Student: The target is a single-stranded DNA-binding protein from Actinomycetota: MNDIITTVIGNAVTDVSLRVTSAGTSVASFRIASNSRRFDKSTSSWIDQEPSYLSITAWSQLAENVALSVHKGQPLVVTGKLKVRQWQDEDKSGTNVEIDAIAIGHDLNRGTSEFTKVKRVSEFYEQDPWMNEASDTEINAA

The starting design is a 76-residue minibinder: SNDRERAYAEVQADRTEQMAADALERARRLAAAGRTSEAISYLRFHIGHLEGLGVDDPRVKDLLRRLKRLFAELTQ

Backbone model:
Amino acid sequence: MNDIITTVIGNAVTDVSLRVTSAGTSVASFRIASNSRRFDKSTSSWIDQEPSYLSITAWSQLAENVALSVHKGQPLVVTGKLKVRQWQDEDKSGTNVEIDAIAIGHDLNRGTSEFTKVKRVSEFYEQDPWMNEASDTEINAA
Amino acid sequence: SNDRERAYAEVQADRTEQMAADALERARRLAAAGRTSEAISYLRFHIGHLEGLGVDDPRVKDLLRRLKRLFAELTQ
């Protein structure tokens, strides 16, 4: 199956919603608005076009990091698997454009950001288990 | 799986509820500031947009009704 990989540059227009599945997996979602501009030759100026709105979904560690890092209004670059969902109910239908995110970052063309490295759970638990706990406390490095 | 699908639907509903609540608050602020034409245009756009998402959630439906009520009040 060929996934459609796409990249969207835009701004978060919601804060991040975060939930945890019964199996313990995190899932996060927010909306992004992407505005394009085109040059209008008649006025020799740039004009804003109607924004494209997309839903962003993140899973697992990415979901947790996104929930801590992404806030409404912030400029972002999102790359991931594009999904176009059709829906229909009794008297209405529509199309939702969604991205199942692979990577999300702040758009540094629009500002700066501060990075904090996250310890992976597997790195934390990969310590040599036969070293005793007192010794691990002194020499145990993550 | 059904667990992941349920959680997915819940975060979509949470996000959409947030959008609807923010839209209602902003429309009320515009109306309170006497910027009624802007509030009407803002409401028309966001009501259409939120309906277009097709989220089946009681909170979203309630907020959408409240947005439509405000729109009707401002357009008399």
């Amino acid at each position: 199956m060929n996934d459609i990989i796409t990249t969207v540059i835009g701004n978060a227009v919601t804060d991040v919603s975060l939930r945890v599945t019964s199996a313990g997996t995190s899932v996060a979602s927010f909306r992004i608005a992407s505005n394009s501009r085109r040059f209008d030759k008649s006025t020799s100026s740039w004009i804003d076009q109607e924004p494209s709105y997309l839903s962003i979904t993140a899973w697992s560690q990415l979901a947790e990091n996104v929930a801590l890092s992404v806030h409404k209004g912030q400029p972002l670059v999102v790359t991931g698997k594009l999904k176009v969902r059709q829906w229909q109910d009794e008297d209405k239908s529509g199309t939702n454009v969604e991205i199942d995110a692979i990577a999300i970052g702040h758009d540094l063309n629009r500002g700066t950001s501060e990075f904090t490295k996250v310890k992976r759970v597997s790195e934390f638990y990969e310590q040599d288990p036969w070293m005793n706990e007192a010794s691990d406390t002194e020499i145990n490095a993550a | 799986s059904n667990d992941r699908e349920r959680a997915y639907a819940e975060v979509q509903a949470d996000r959409t509820e947030q959008m609807a609540a923010d839209a209602l608050e902003r429309a009320r602020r515009l109306a309170a500031a006497g910027r009624t034409s802007e509030a009407i245009s803002y409401l028309r756009f966001h009501i259409g947009h939120l309906e277009g998402l097709g989220v089946d959630d009681p909170r979203v439906k309630d907020l959408l009704r409240r947005l439509k009520r405000l729109f009707a009040e401002l357009t008399q």

Where do they meet?

Tutor: Binder helices 1 and 2 lie against the target's strands and adjoining loops. There the target presents positive Arg19 and Arg31, polar Ser17, Ser29 and Thr57, and aromatic Tyr53 and Trp59. All structures and outcomes here are computed predictions, so real binding may differ.

Student: Binder Leu53, in helix 2, rests against target Arg31. What does L53N do?

Tutor: It is predicted to diminish binding. The mutant cannot be placed reliably, though a small polar amide may be a poor substitute for leucine's nonpolar surface.

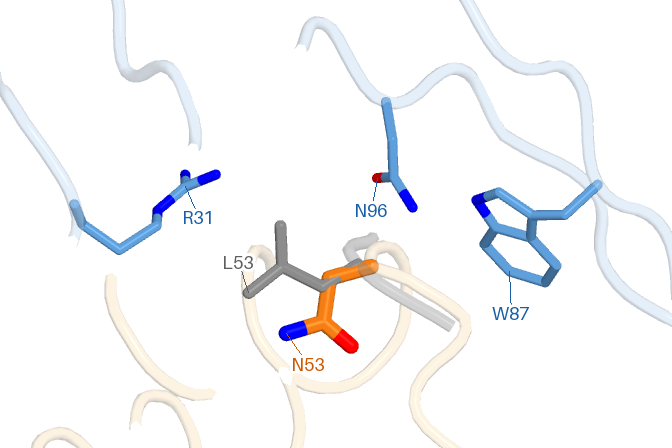
L53N overlaid on the earlier pose, with the old side chain gray, the new one orange, and target Arg31, Trp87 and Asn96 blue. Each close-up shows one of several predicted models, with close polar atoms joined by dashes; the discussion ignores those that don't recur across predictions.

Student: In helix 1, binder Ala7 touches target Thr21. What about A7Q?

Tutor: Predicted affinity is lower. No dependable pose emerges, but glutamine may need more room than this spot offers.

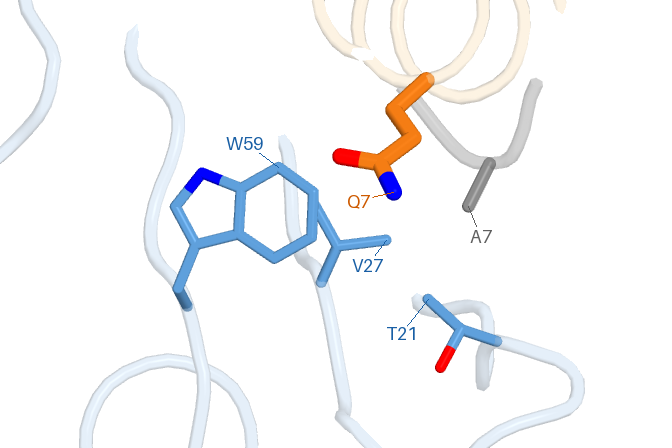
A7Q overlaid on the earlier pose, beside target Thr21, Val27 and Trp59.

Student: Binder Arg15, also in helix 1, lies against target Thr14, Phe30 and Arg31, and hydrogen-bonds to Ser29, Ser55 and, through its backbone, Ser17. How does R15W fare?

Tutor: Predicted affinity rises sharply, making this mutant the current lead. Tryptophan keeps those contacts except Ser55 and adds packing against Ser29, while binder Leu53 leaves Arg31. The likely benefit is filling the site without putting a positive charge beside Arg31.

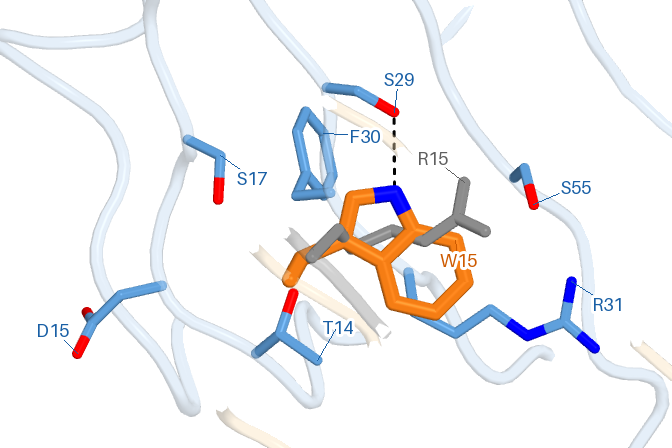
R15W among target Thr14, Ser17, Ser29, Phe30, Arg31 and Ser55.

Student: Binder Leu53 now makes a backbone hydrogen bond to target Asn96. What happens with L53F?

Tutor: The calculation disfavors it. Phenylalanine keeps that bond and reaches target Arg31, but hydrogen bonds from binder Trp15 to Ser17 and binder His49 to Arg31 disappear. Perhaps the ring fits here only by disturbing its neighbors.

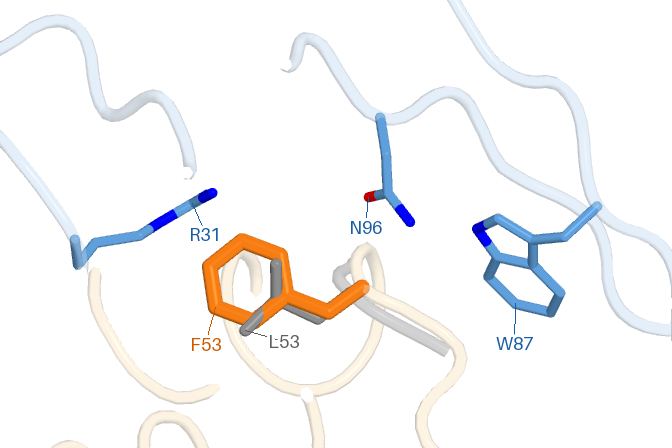
L53F with target Arg31, Trp87 and Asn96.

Student: Binder His49, in helix 2, contacts target Tyr53 and Arg31, hydrogen-bonding to the latter. And H49R?

Tutor: Predicted affinity falls steeply. The bound arrangement is uncertain, but a long, positive side chain would plausibly repel Arg31.

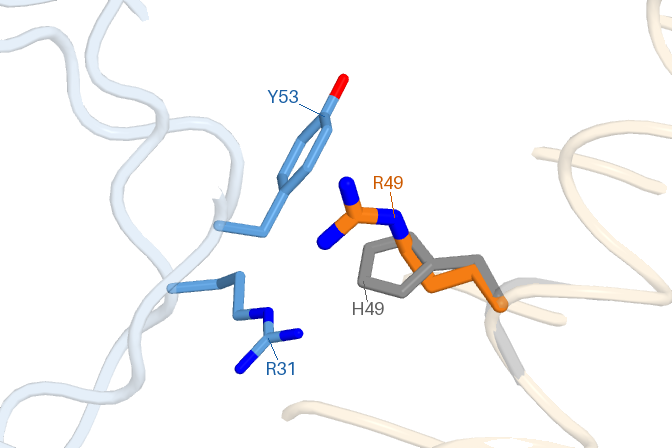
H49R overlaid on the earlier pose, near target Arg31 and Tyr53.

Student: Glu10, in binder helix 1, forms a salt bridge with target Arg19. What follows from E10K?

Tutor: It is predicted to diminish binding greatly. Lysine still lies along Arg19, but like charges now face each other, probably turning attraction into repulsion.

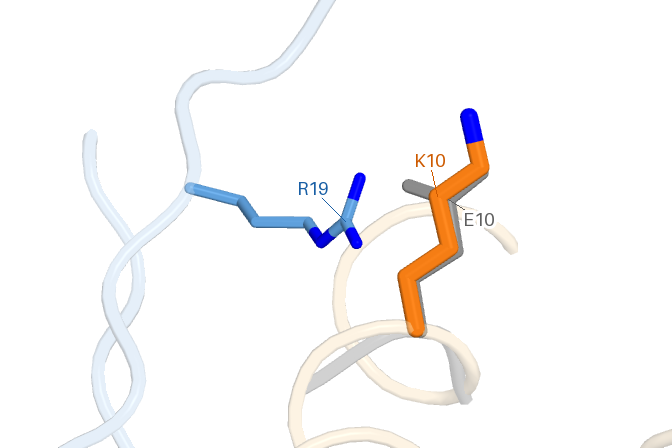
E10K beside target Arg19.

Student: One turn along, binder Asp14 also forms a salt bridge with Arg19 and touches target Ser17. How about D14S?

Tutor: Predicted affinity is much lower. Serine hydrogen-bonds to Ser17, but the salt bridge goes, as does binder Ala7's contact with Thr21. The new bond apparently cannot replace the charge pair.

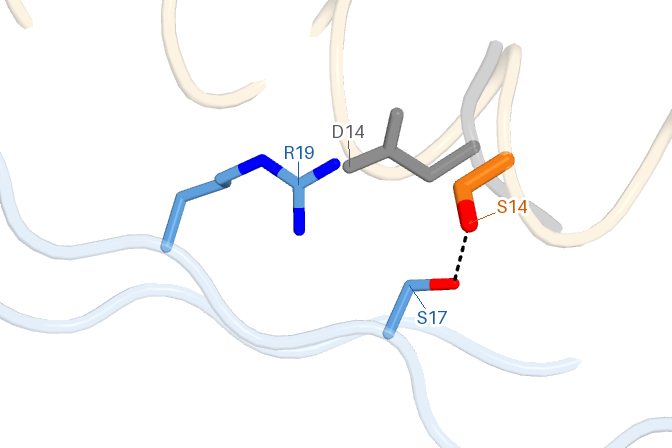
D14S with target Ser17 and Arg19.

Student: And D14T, replacing that same aspartate beside Ser17 and Arg19?

Tutor: This is strongly disfavored by the calculation. Threonine touches Ser17 and hydrogen-bonds to Arg19, yet carries no charge. Other contacts shift both ways: binder Gln18 gains a hydrogen bond to target Asp15, while binder His49 loses its bond to Arg31. The missing salt bridge remains the likeliest cause.

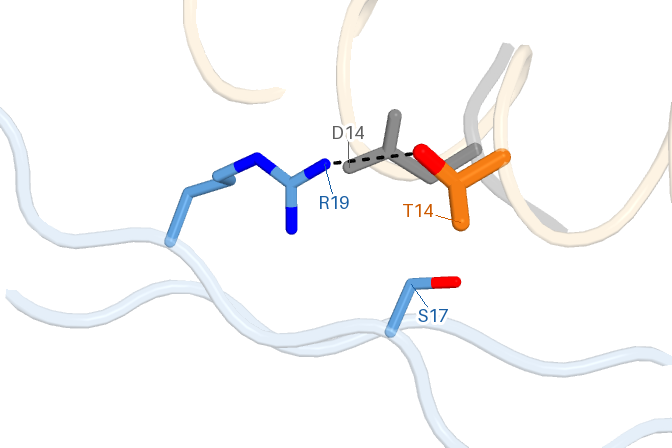
D14T with target Ser17 and Arg19.

Student: Back at binder Ala7, against target Thr21, what does A7L give?

Tutor: Predicted affinity falls a long way, and the mutant has no trustworthy placement. Since polar glutamine and nonpolar leucine both lose out, size is probably the difficulty.

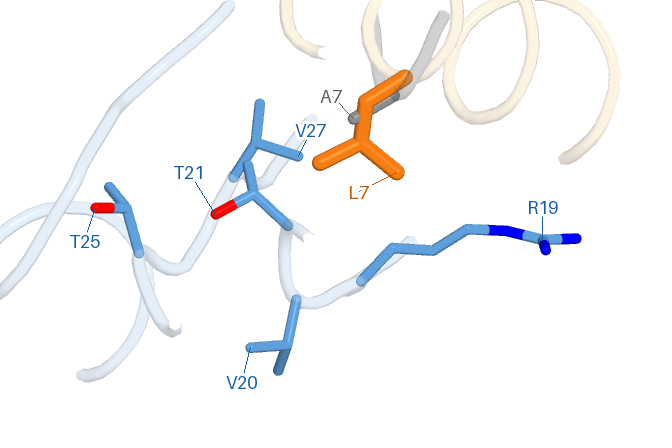
A7L among target Arg19, Val20, Thr21, Thr25 and Val27.

Student: What if binder Asp14, the partner of Ser17 and Arg19, undergoes D14A?

Tutor: That is predicted to diminish binding. Alanine hardly reaches either target residue, again suggesting that the negative charge matters. The contacts do not explain why it costs less than serine or threonine.

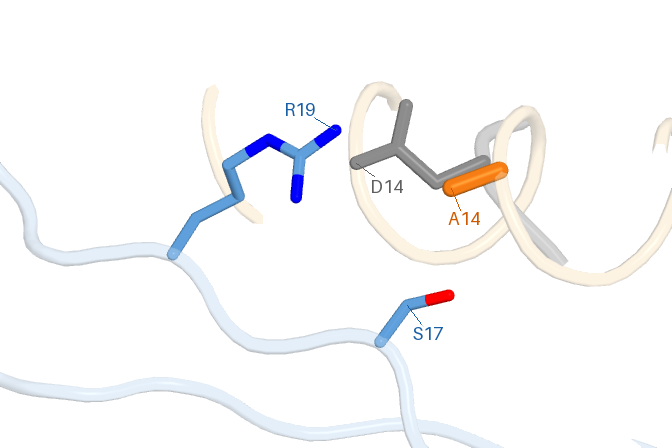
D14A with target Ser17 and Arg19.

Student: Binder His49 sits against target Arg31 and Tyr53. What is the result of H49P?

Tutor: Predicted affinity is lower. Proline makes no lasting contact with the target, and binder Phe45 comes away from Tyr53. Besides removing histidine's interactions, proline may distort the helix.

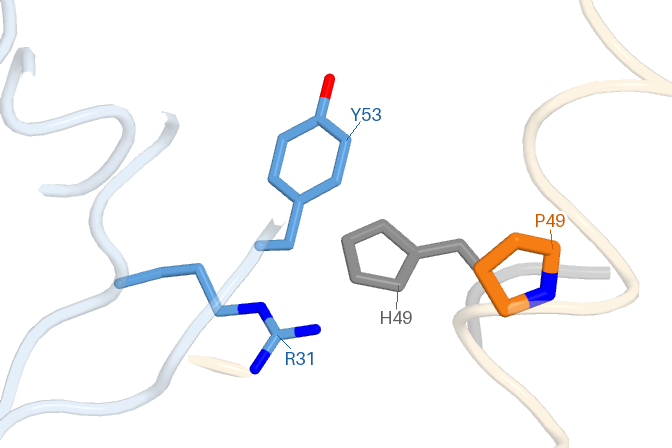
H49P near target Arg31 and Tyr53.

Student: Phe45, in binder helix 2, leans on target Tyr53 in the current lead. What about F45I?

Tutor: It is disfavored by the calculation. Isoleucine loses Tyr53 and only grazes target Glu50. The shorter, branched side chain probably lacks the ring's reach.

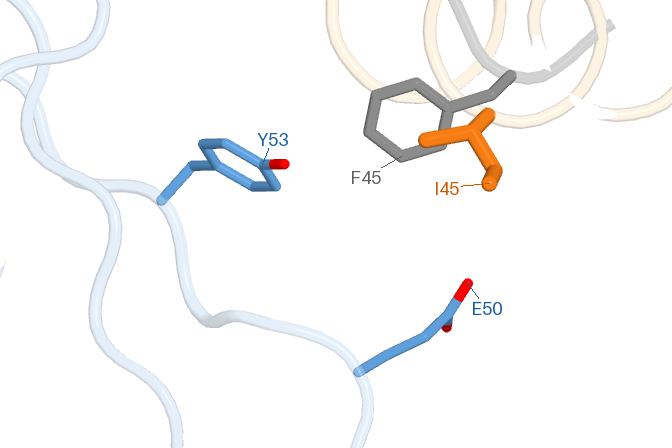
F45I with target Glu50 and Tyr53.

Student: Val11, in binder helix 1, nestles among target Ser17, Leu18, Arg19, Val27 and Ser29. How does V11K do?

Tutor: Predicted affinity is far lower, with no reliable pose to inspect. Lysine would plausibly crowd this snug site and bring positive charge close to Arg19.

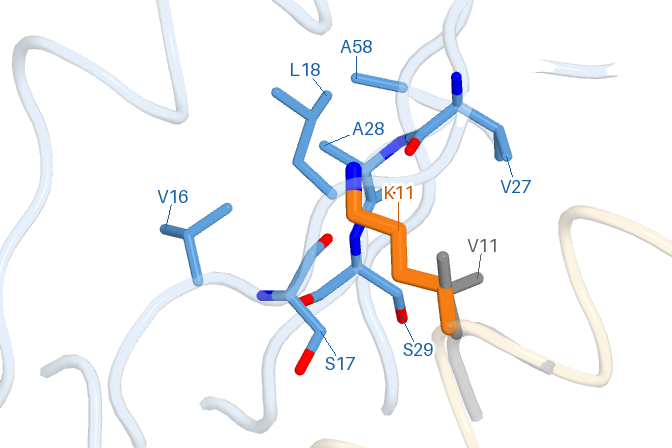
V11K overlaid on the earlier pose, among target Ser17, Leu18, Val27 and Ser29.

Student: The current lead still carries only R15W. Its Trp15 covers target Thr14, Ser29, Phe30 and Arg31, with hydrogen bonds to Ser17 and Ser29. What does W15I do?

Tutor: It is predicted to boost binding, and this mutant becomes the current lead. Isoleucine keeps the packing without those hydrogen bonds. Nearby, binder Gln12 gains a bond to target Ser55, binder Asp14 bonds to Ser17, and binder Met19 reaches Tyr53, although binder Ala7 and Val11 lose touch with Thr21 and Leu18, respectively. A compact, uncharged side chain may let the helix settle more comfortably.

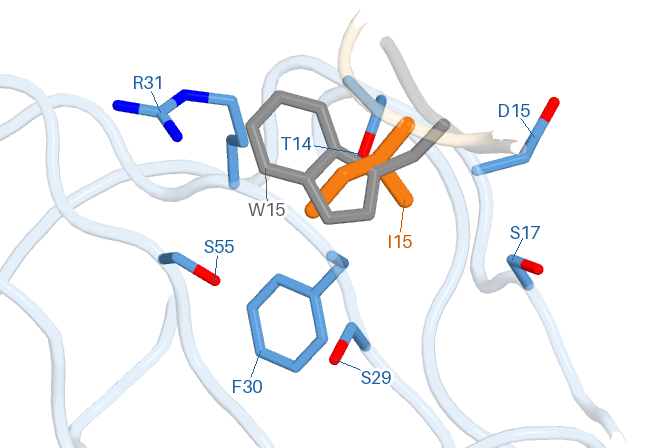
W15I among target Thr14, Ser17, Ser29, Phe30, Arg31 and Ser55.

Student: With Ile15 in place, binder Leu53 rests on target Arg31. How does L53F fare in this setting?

Tutor: Predicted affinity rises, so the mutation joins the current lead. Phenylalanine contacts target Arg31 and Tyr53, its backbone hydrogen-bonds to Asn96, and binder Phe45 picks up target Pro51. The same mutation is disfavored alongside Trp15, so its effect depends on binder position 15. Both positions meet Arg31, and the smaller isoleucine may leave space for the ring.

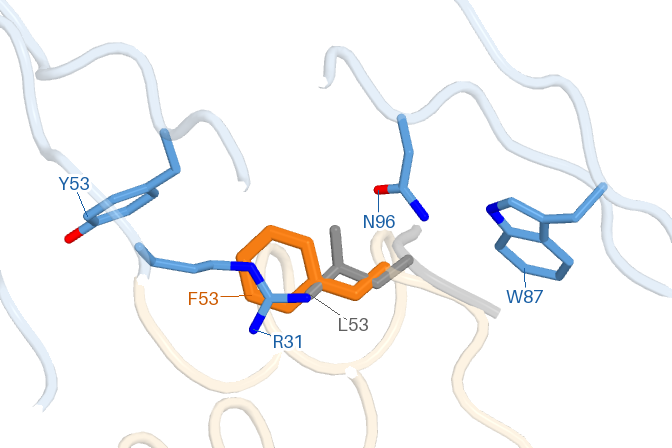
L53F with target Arg31, Tyr53, Trp87 and Asn96.

Student: Thr16, in binder helix 1, hydrogen-bonds to target Arg31. What comes of T16Q?

Tutor: The calculation strongly disfavors it. Glutamine finds no steady partner on the target. Binder Ile15, Gln18 and Phe53 also lose packing against target Thr14, Asp15 and Tyr53, respectively. Threonine's short reach to Arg31 may help organize this whole patch.

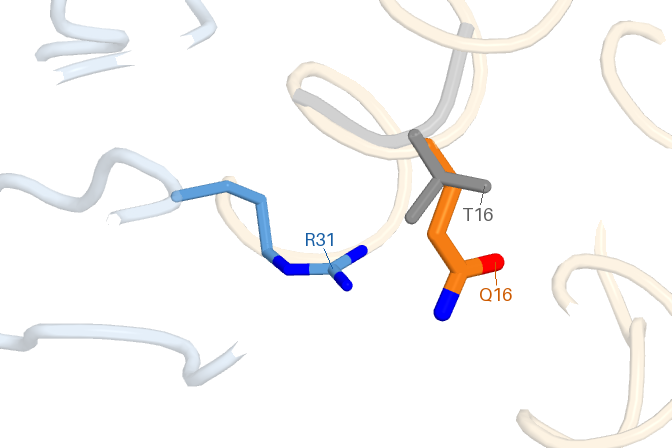
T16Q beside target Arg31.

Student: Which design comes out best overall?

Tutor: The one carrying R15I/L53F. Its predicted affinity is far higher than the starting design's, and its interface is modelled with confidence. Its sequence is: SNDRERAYAEVQADITEQMAADALERARRLAAAGRTSEAISYLRFHIGHLEGFGVDDPRVKDLLRRLKRLFAELTQ

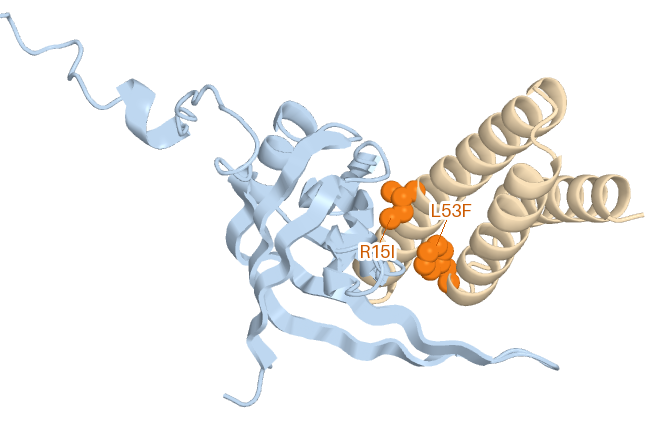
The whole final complex, with the target pale blue, the binder pale orange and the R15I/L53F side chains as orange spheres.

Student: So what does this target want from a binder?

Tutor: Along binder helix 1, the predictions favor negative Glu10 and Asp14 facing target Arg19, compact nonpolar Val11 and Ile15 against the strands, and a small residue at position 7. Around target Arg31 and Tyr53, they favor a hydrogen bond from binder Thr16 and the rings of binder Phe45, His49 and Phe53, with Phe53 preferred alongside Ile15 but not Trp15.

Other modelled contacts are untested by mutation. Binder Asp3 holds the target loop at Ser22, binder Tyr8 meets Trp59 and Glu98, and binder Gln12 bonds to Ser29, Ser55 and Thr57. Binder Asp22 and Glu51 pair with target Lys72 and Lys92.

The predictions argue against positive side chains at binder positions 10, 11, 15 and 49, close to the target's arginines. They also disfavor neutralizing Asp14, enlarging Ala7, lengthening Thr16 to glutamine, and placing isoleucine at 45, proline at 49 or asparagine at 53.